The target is a DUF222 domain-containing protein from Streptomycetaceae.

Target sequence: MNSADRLSRVDALLGIAVDGAAAAIPGGPGDVSAPHNRAAAFLLRRALEDRLDSILGARHPVLLRCAARTRIAWLAQHVGTASAGRYATTWHCLSLACHYHRSVLPPTRAELRGWRDDVAAVLRELPTP

Starting nanobody, numbered sequentially: QVQLQESGGGLVQPGGSLRLSCAASGRTFDVVAMGWFRQAPGKGREFVASIQTFLDIPDYTDSVKGRFTISRDNAKNTMYLQMNNLKPEDTATYYCARRDYPPGGLSSRSYDHWGQGTQVTVSS

The two are predicted to dock like this:
């Protein structure tokens, strides 16, 4: 599954969440938006990771075994600090959103739409493999 | 709630150096980015530098590249701006700003918290 396919699945999840969320209060009875919103956050992070994995598979496959920090550091050397900074910031926000924590609310639809747009912008800046 | 406080501003001769600090107090959040902005009299606020907290990736406006260095103390979420080879055009009120998770504002690209500013004056 490529990054464009993951964005399409996110758009479908947010559309489903919008339709259901118009009838439900976030966190209340019948609210199904929290599972969809976490799934959307996961897919958005995967969209970033899949693109970087594809670039690395073509250009530096040894780094596919490395942690995100090392892979993003390599990206900064090859696309410049502005684009790598946007990748890192967006990935970092999505990673925080993916963690289950009882004291932290799930991401809102507005946050997910913002991050979805950020992911799309980052993917347009990155080289294609 | 979060309060940001700048320090380290002052009067300096051209060619001189200053080190600005930005300390935070209040509720602890996951910090995503920190930045410095400046505003000269009669002008709009302009971006100076930023740092991303995941890898400490810095970014700078062109006019300060090579002269200013942004840095962060990982343990304290304290940000610094080392300003070298200062020029009269660097004269401004300098503001620190911070972007947190979860975001405090509706805009996903805005800084959530701002300091009150510290004056930097470069004059012979």
């Amino acid at each position: 599954m490529n990054s464009a396919d993951r964005l399409s699945r996110v758009d479908a999840l947010l559309g489903i969440a919008v339709d259901g969320a118009a009838a439900a209060i976030p966190g209340g009875p019948g609210d199904v938006s929290a599972p969809h919103n976490r799934a959307a956050a996961f897919l958005l992070r995967r969209a970033l990771e899949d693109r970087l994995d594809s670039i690395l598979g073509a250009r530096h496959p040894v780094l596919l075994r490395c942690a995100a920090r090392t892979r993003i550091a390599w990206l900064a050397q090859h696309v410049g600090t502005a684009s790598a900074g946007r990748y890192a910031t967006t990935w970092h926000c999505l990673s925080l959103a993916c963690h289950y924590h009882r004291s932290v609310l799930p991401p809102t639809r507005a946050e997910l739409r913002g991050w979805r747009d950020d992911v799309a912008a980052v993917l347009r800046e990155l080289p294609t493999p | 709630q979060v309060q940001l406080q700048e320090s380290g501003g002052g009067l300096v001769q051209p060619g001189g150096s200053l080190r600005l600090s930005c300390a935070a107090s209040g509720r602890t959040f996951d910090v995503v980015a920190m930045g410095w902005f400046r505003q000269a009299p009669g002008k709009g606020r302009e971006f100076v530098a930023s740092i991303q907290t995941f890898l400490d990736i810095p970014d700078y406006t062109d006019s300060v590249k090579g002269r200013f260095t942004i840095s962060r103390d990982n343990a304290k979420n304290t940000m610094y701006l080392q300003m070298n080879n200062l020029k009269p055009e660097d004269t401004a009120t300098y503001y620190c700003a911070r972007r947190d998770y979860p975001p405090g504002g509706l805009s996903s690209r805005s800084y959530d918290h701002w300091g009150q500013g510290t004056q930097v004056t470069v004059s012979s």

All structures and outcomes below are computational predictions, not experimental measurements.

## Variant 1

Q: What does R109S do in the nanobody's CDR3?

A: Predicted affinity is essentially unchanged, so the starting design remains the current lead. A backbone hydrogen bond replaces the salt bridge to target D118, and binder S108 gains a hydrogen bond to target W115, perhaps compensating.

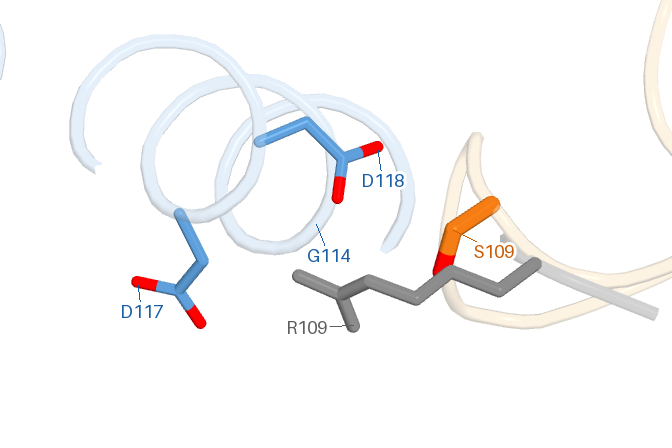
R109S near target G114, D117 and D118, with the old side chain gray, the new one orange and target residues blue. Here and below, any dashes link polar atoms that lie close in one sampled model; some don't hold up in repeat predictions, and the text doesn't count them.

## Variant 2

Q: How does F54T/R99L/Y101S/R109L fare?

A: It is computed to be strongly unfavorable, and no reliable binding pose emerges. It removes the CDR2 ring that packs against target R69, I72, W91 and H92, and the CDR3 ring against target L96, A97 and W115. Losing that hydrophobic surface may matter, but two CDR3 arginines also disappear.

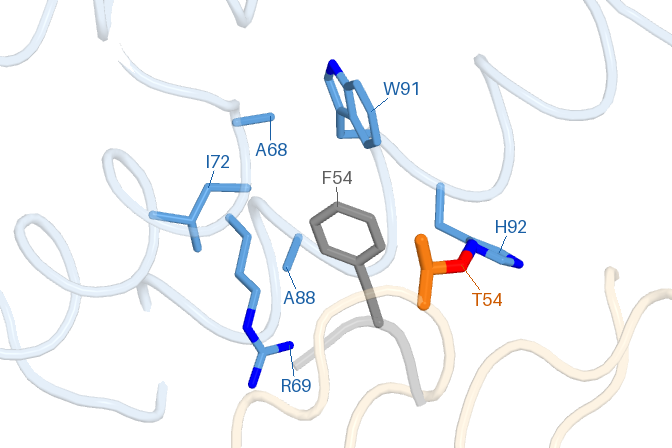
F54T near target R69, I72, W91 and H92.

## Variant 3

Q: What follows from L55F/Y101L, in CDR2 and CDR3?

A: Predicted affinity decreases. Binder F55 reaches target A68, A88 and W91, while neighboring F54 loses target R69 and I72. In CDR3, leucine keeps target L96 and W115 but trades A97 for C93.

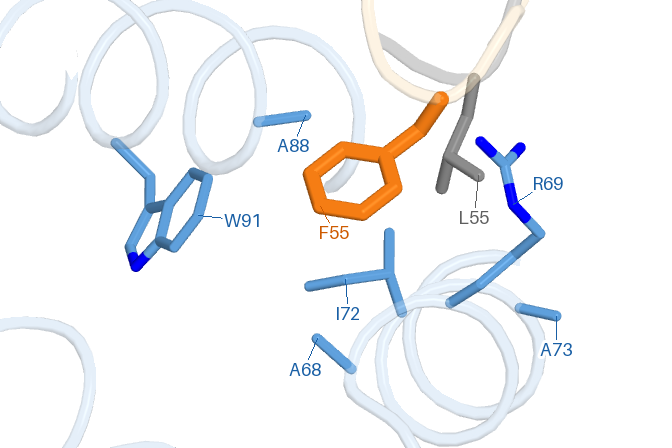
L55F near target A68, R69, I72, A88 and W91.

## Variant 4

Q: What is the effect of S108T in CDR3?

A: It is inferior by the score. Serine only grazes target G114 and D118, whereas threonine packs against G114. These contacts do not explain the decline.

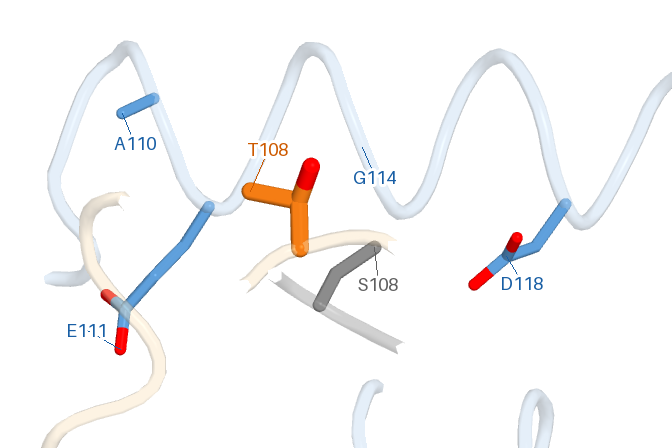
S108T near target E111, G114 and D118.

## Variant 5

Q: What does L55F do alone?

A: Predicted affinity increases, making this the current lead. Phenylalanine keeps target R69 and I72, trades A73 for A68, A88 and W91, and adds a backbone hydrogen bond to R69. Binder D56 gains a salt bridge to target R69, and binder Q52 a hydrogen bond to target H92. The ring probably covers this largely nonpolar patch better than leucine. The comparison also implicates Y101L in variant 3's decline.

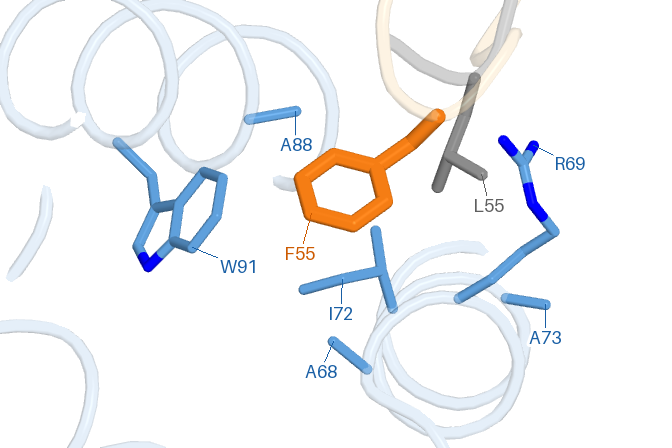
L55F near target A68, R69, I72, A73, A88 and W91.

## Variant 6

Q: How does Q52T/G104S compare?

A: It is computed to be favorable and becomes the current lead. In CDR2, threonine gives up glutamine's contacts with target A88 and H92, keeps T89 and adds G85. A short side chain may suit this close approach to the helix. CDR3 position 104 makes no lasting contact before or after, though its contribution cannot be excluded.

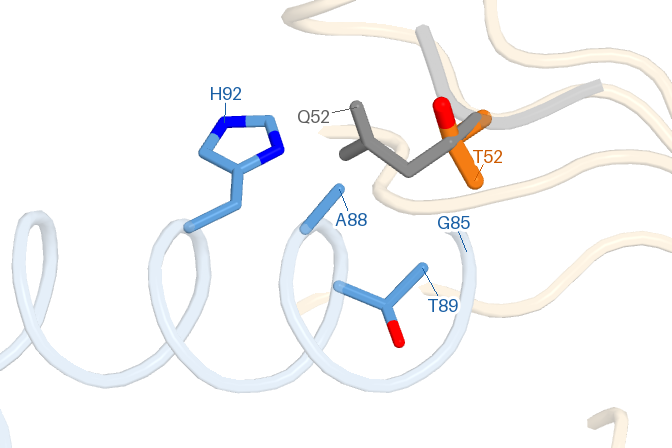
Q52T near target G85, A88, T89 and H92.

## Variant 7

Q: What happens with F54M/F55V/R99L/S108E?

A: Predicted affinity decreases sharply. In CDR2, methionine preserves the contacts of F54, but valine loses target A68, A88 and W91. In CDR3, hydrogen bonds from R99 to target T89 and from S108 to target D118 vanish. Glutamate may also be repelled by D118; no single cause is isolated.

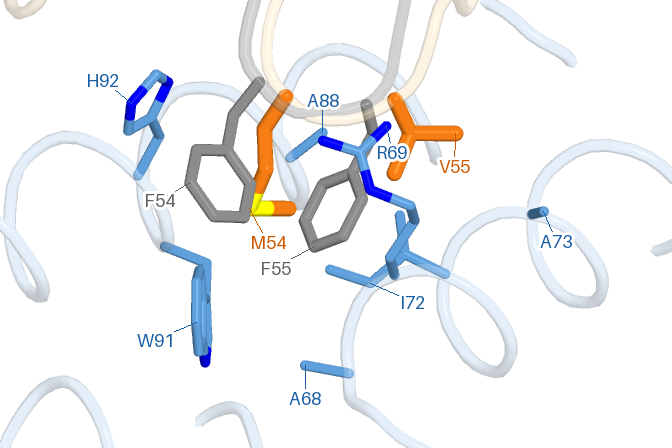
F55V and F54M near target R69, I72, W91 and H92.

## Variant 8

Q: What comes of T52P/Y101F?

A: The pair is inferior by the score. In CDR3, phenylalanine retains all of tyrosine's packing. In CDR2, proline loses target G85, and binder F55 loses its backbone hydrogen bond to target R69. Proline may distort the loop, although the missing tyrosine hydroxyl could also matter.

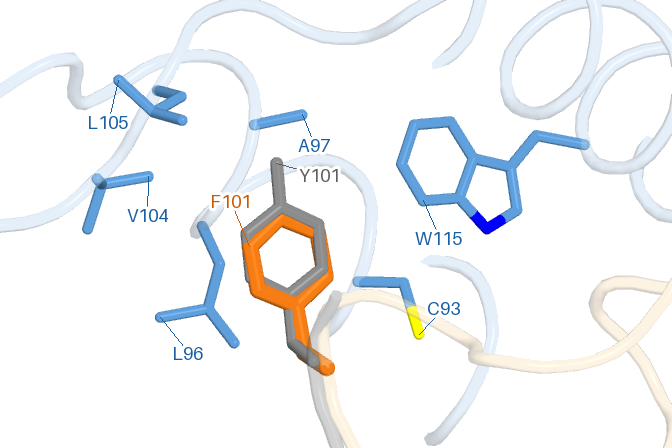
Y101F near target C93, L96, A97, V104 and W115.

## Variant 9

Q: Where does F55P/D59N/R99K/Y101V stand?

A: It is about level by the score, so the current lead stays. The pose shifts. In CDR2, P55 loses target A88 and W91, while N59 keeps the hydrogen bond to target T81. In CDR3, K99 loses target T89 and V101 packs only against target L96. The contacts leave this tolerance unexplained.

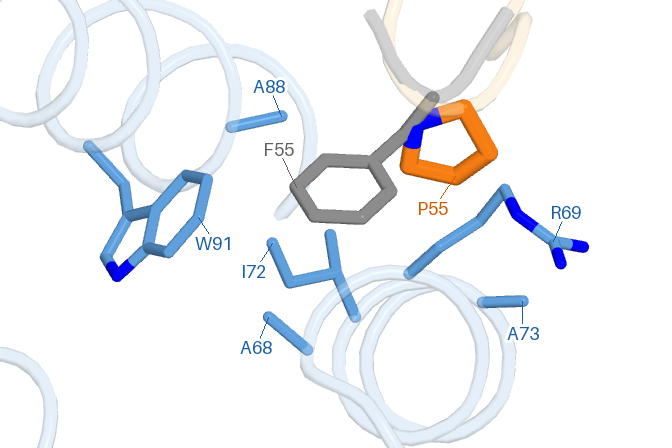
F55P near target R69, I72, A88 and W91.

## Variant 10

Q: What does R99T do in CDR3?

A: It is computed to be highly unfavorable. Arginine's hydrogen bond to target T89 disappears, and binder F55 loses target A88 and W91. Given the tolerance of lysine in variant 9, a long, positive side chain may help position the loops.

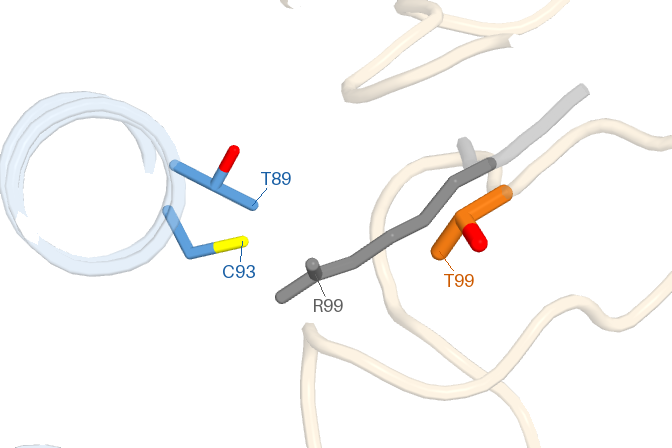
R99T near target T89 and C93.

## Variant 11

Q: How does F55Y/Y101I/P102K/P103Q perform?

A: Predicted affinity decreases, and the pose moves. In CDR3, K102 forms a salt bridge with target E111, and the Q103 backbone hydrogen-bonds to target W115. However, I101 loses target A97, V104 and W115, and Y55 in CDR2 loses target A88 and W91. The lost packing may outweigh the polar gains.

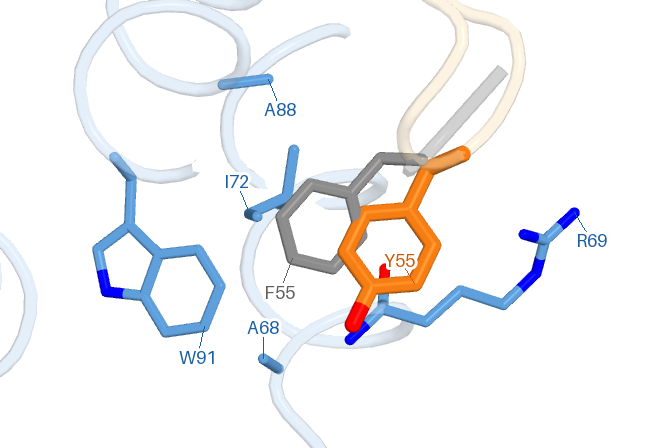
F55Y near target A68, R69, I72, A88 and W91.

## Variant 12

Q: What is the result of T52Y in CDR2?

A: It is far inferior by the score, and the model cannot place the nanobody reliably. Threonine lies against target G85 and T89, where a bulky ring probably lacks room.

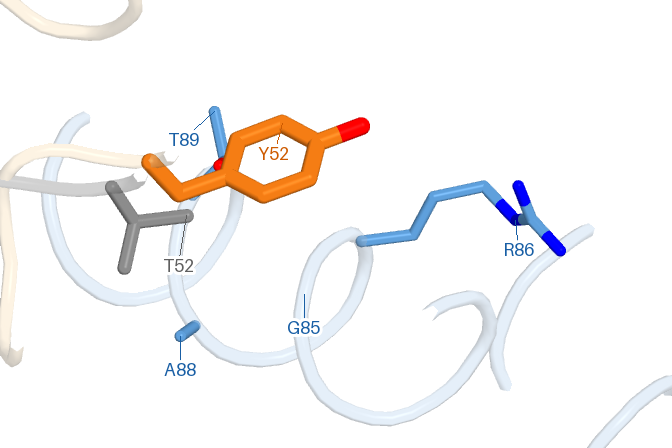
T52Y near target G85, R86, A88 and T89.

## Variant 13

Q: What does V32T/F55W/D59E/Y101M bring?

A: Predicted affinity decreases greatly, with a shifted pose. In CDR2, W55 keeps phenylalanine's contacts, but E59 loses the hydrogen bond to target T81. The more polar T32 in CDR1 only brushes target T89 and C93, and M101 in CDR3 loses target A97 and V104. Any of these could contribute.

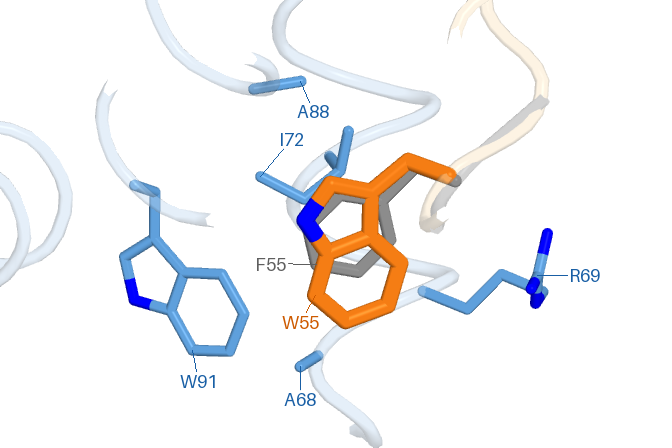
F55W near target A68, R69, I72, A88 and W91.

## Variant 14

Q: How does V32R in CDR1 fare?

A: It is computed to be very unfavorable, with no dependable pose. Valine packs against target T89 and C93, a site that probably cannot accommodate a long, charged side chain.

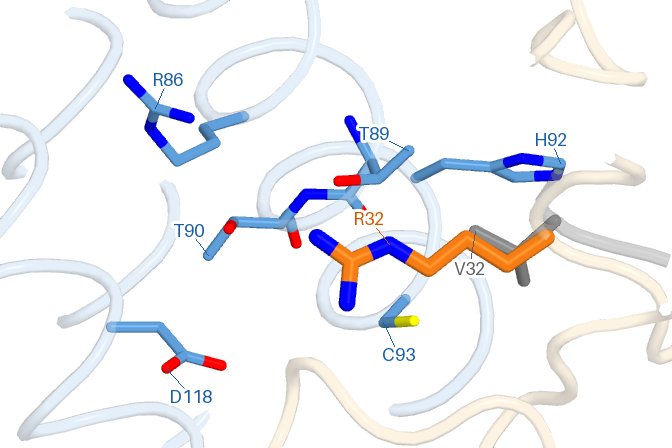
V32R, overlaid on the earlier design's pose, near target T89, H92 and C93.

## Variant 15

Q: What does Y101I do by itself in CDR3?

A: Predicted affinity decreases steeply. Isoleucine keeps target C93, L96 and W115 but loses A97 and V104, and binder D30 loses target L96. Tyrosine's ring probably spans this hydrophobic surface better, although variant 9 tolerates valine alongside other substitutions.

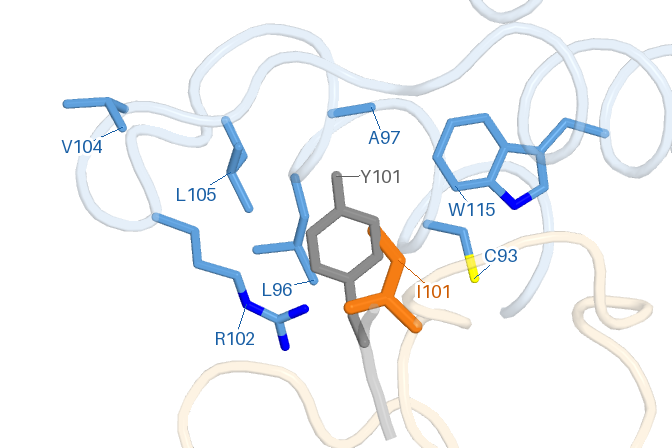
Y101I near target C93, L96, A97, V104 and W115.

## Variant 16

Q: What happens with F55A/P102L/L106F/R109S?

A: It is superior by the score and becomes the current lead. The pose shifts, and A55 in CDR2 keeps only target R69 and I72. In CDR3, L102 packs against target P107, E111 and W115, which proline scarcely reached. F106 packs against target R86, D118 and V122, where leucine made no steady contact. R109S removes a positive charge near target R86, and binder F29 gains target S103 and V104. Broader packing and less repulsion plausibly offset the lost ring, but no substitution can be credited alone.

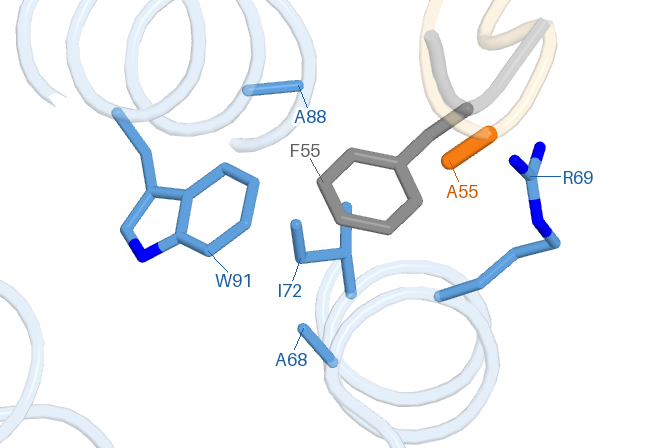
F55A near target A68, R69, I72, A88 and W91.

## Variant 17

Q: What follows from T52N/I57G/R99N/L102P?

A: It is much inferior by the score and yields no trustworthy pose. In CDR2, glycine removes the side chain that covers target I72, A76, T81, A84 and G85, while asparagine alters the contact at target G85, A88 and T89. CDR3 loses both R99 and the leucine against target W115. These losses may compound.

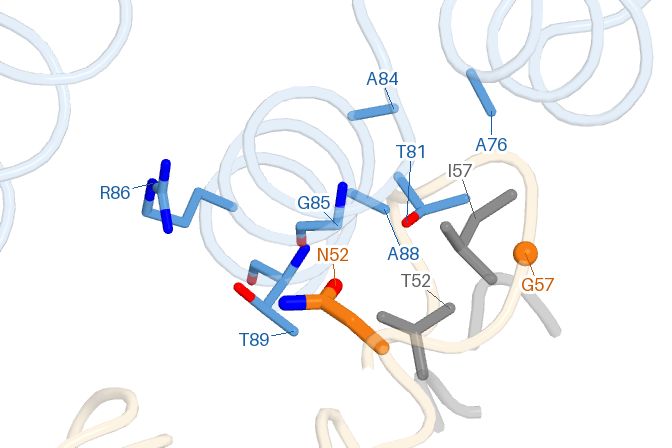
I57G and T52N, overlaid on the earlier design's pose, near target A76, T81, G85 and T89.

## Variant 18

Q: What is the effect of T52I/I57V in CDR2?

A: The pair is computed to be strongly unfavorable, with no reliable placement. Isoleucine replaces a small polar side chain against target G85, A88 and T89, while valine shortens the one reaching target I72 and A76. Either could upset a close fit.

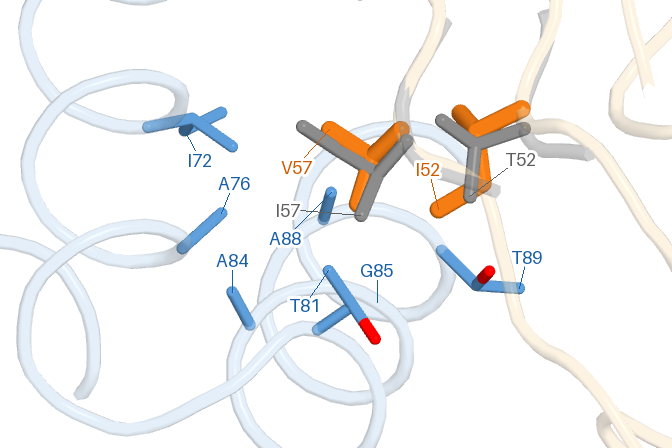
I57V and T52I near target I72, A76, G85 and T89.

## The final design

Variant 16 is best overall and far superior to the start by the score, with a confidently modelled interface. It carries Q52T/L55A/P102L/G104S/L106F/R109S.

Final sequence: QVQLQESGGGLVQPGGSLRLSCAASGRTFDVVAMGWFRQAPGKGREFVASITTFADIPDYTDSVKGRFTISRDNAKNTMYLQMNNLKPEDTATYYCARRDYLPSGFSSSSYDHWGQGTQVTVSS

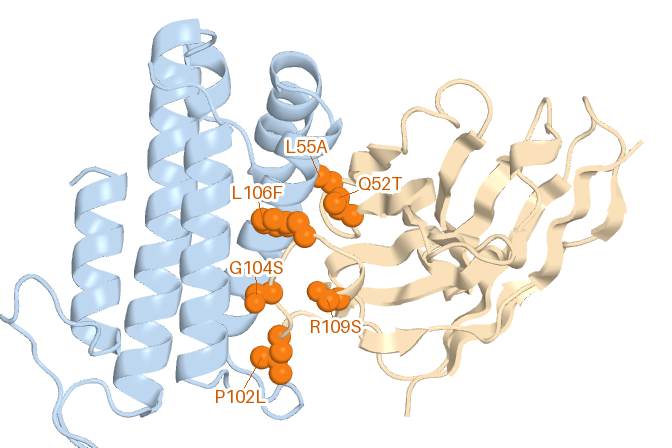
The final complex, with the target pale blue, the binder pale orange and side chains that differ from the start as orange spheres.

The predictions favor broad hydrophobic packing across the target's helices. In CDR2, they favor aromatic F54 against target I72, W91 and H92, compact T52 against target G85 and T89, aliphatic I57 beside target A76 and A84, and a hydrogen-bonding residue at 59 for target T81. Position 55 depends on context: phenylalanine beats leucine, yet alanine serves alongside the CDR3 substitutions.

In CDR1, they favor small, nonpolar V32 against target C93, with F29 on the target's S103–V104 loop. In CDR3, they favor tyrosine at 101 across target L96, A97, V104 and W115, and a long, basic residue at 99. Hydrophobic L102 and F106, with uncharged S109, are favored as part of a combination that extends packing to target P107, R86 and V122.

The clearest predicted liabilities are a bulky ring at binder position 52, arginine at 32, threonine at 99 and isoleucine at 101, with a smaller penalty for threonine at 108.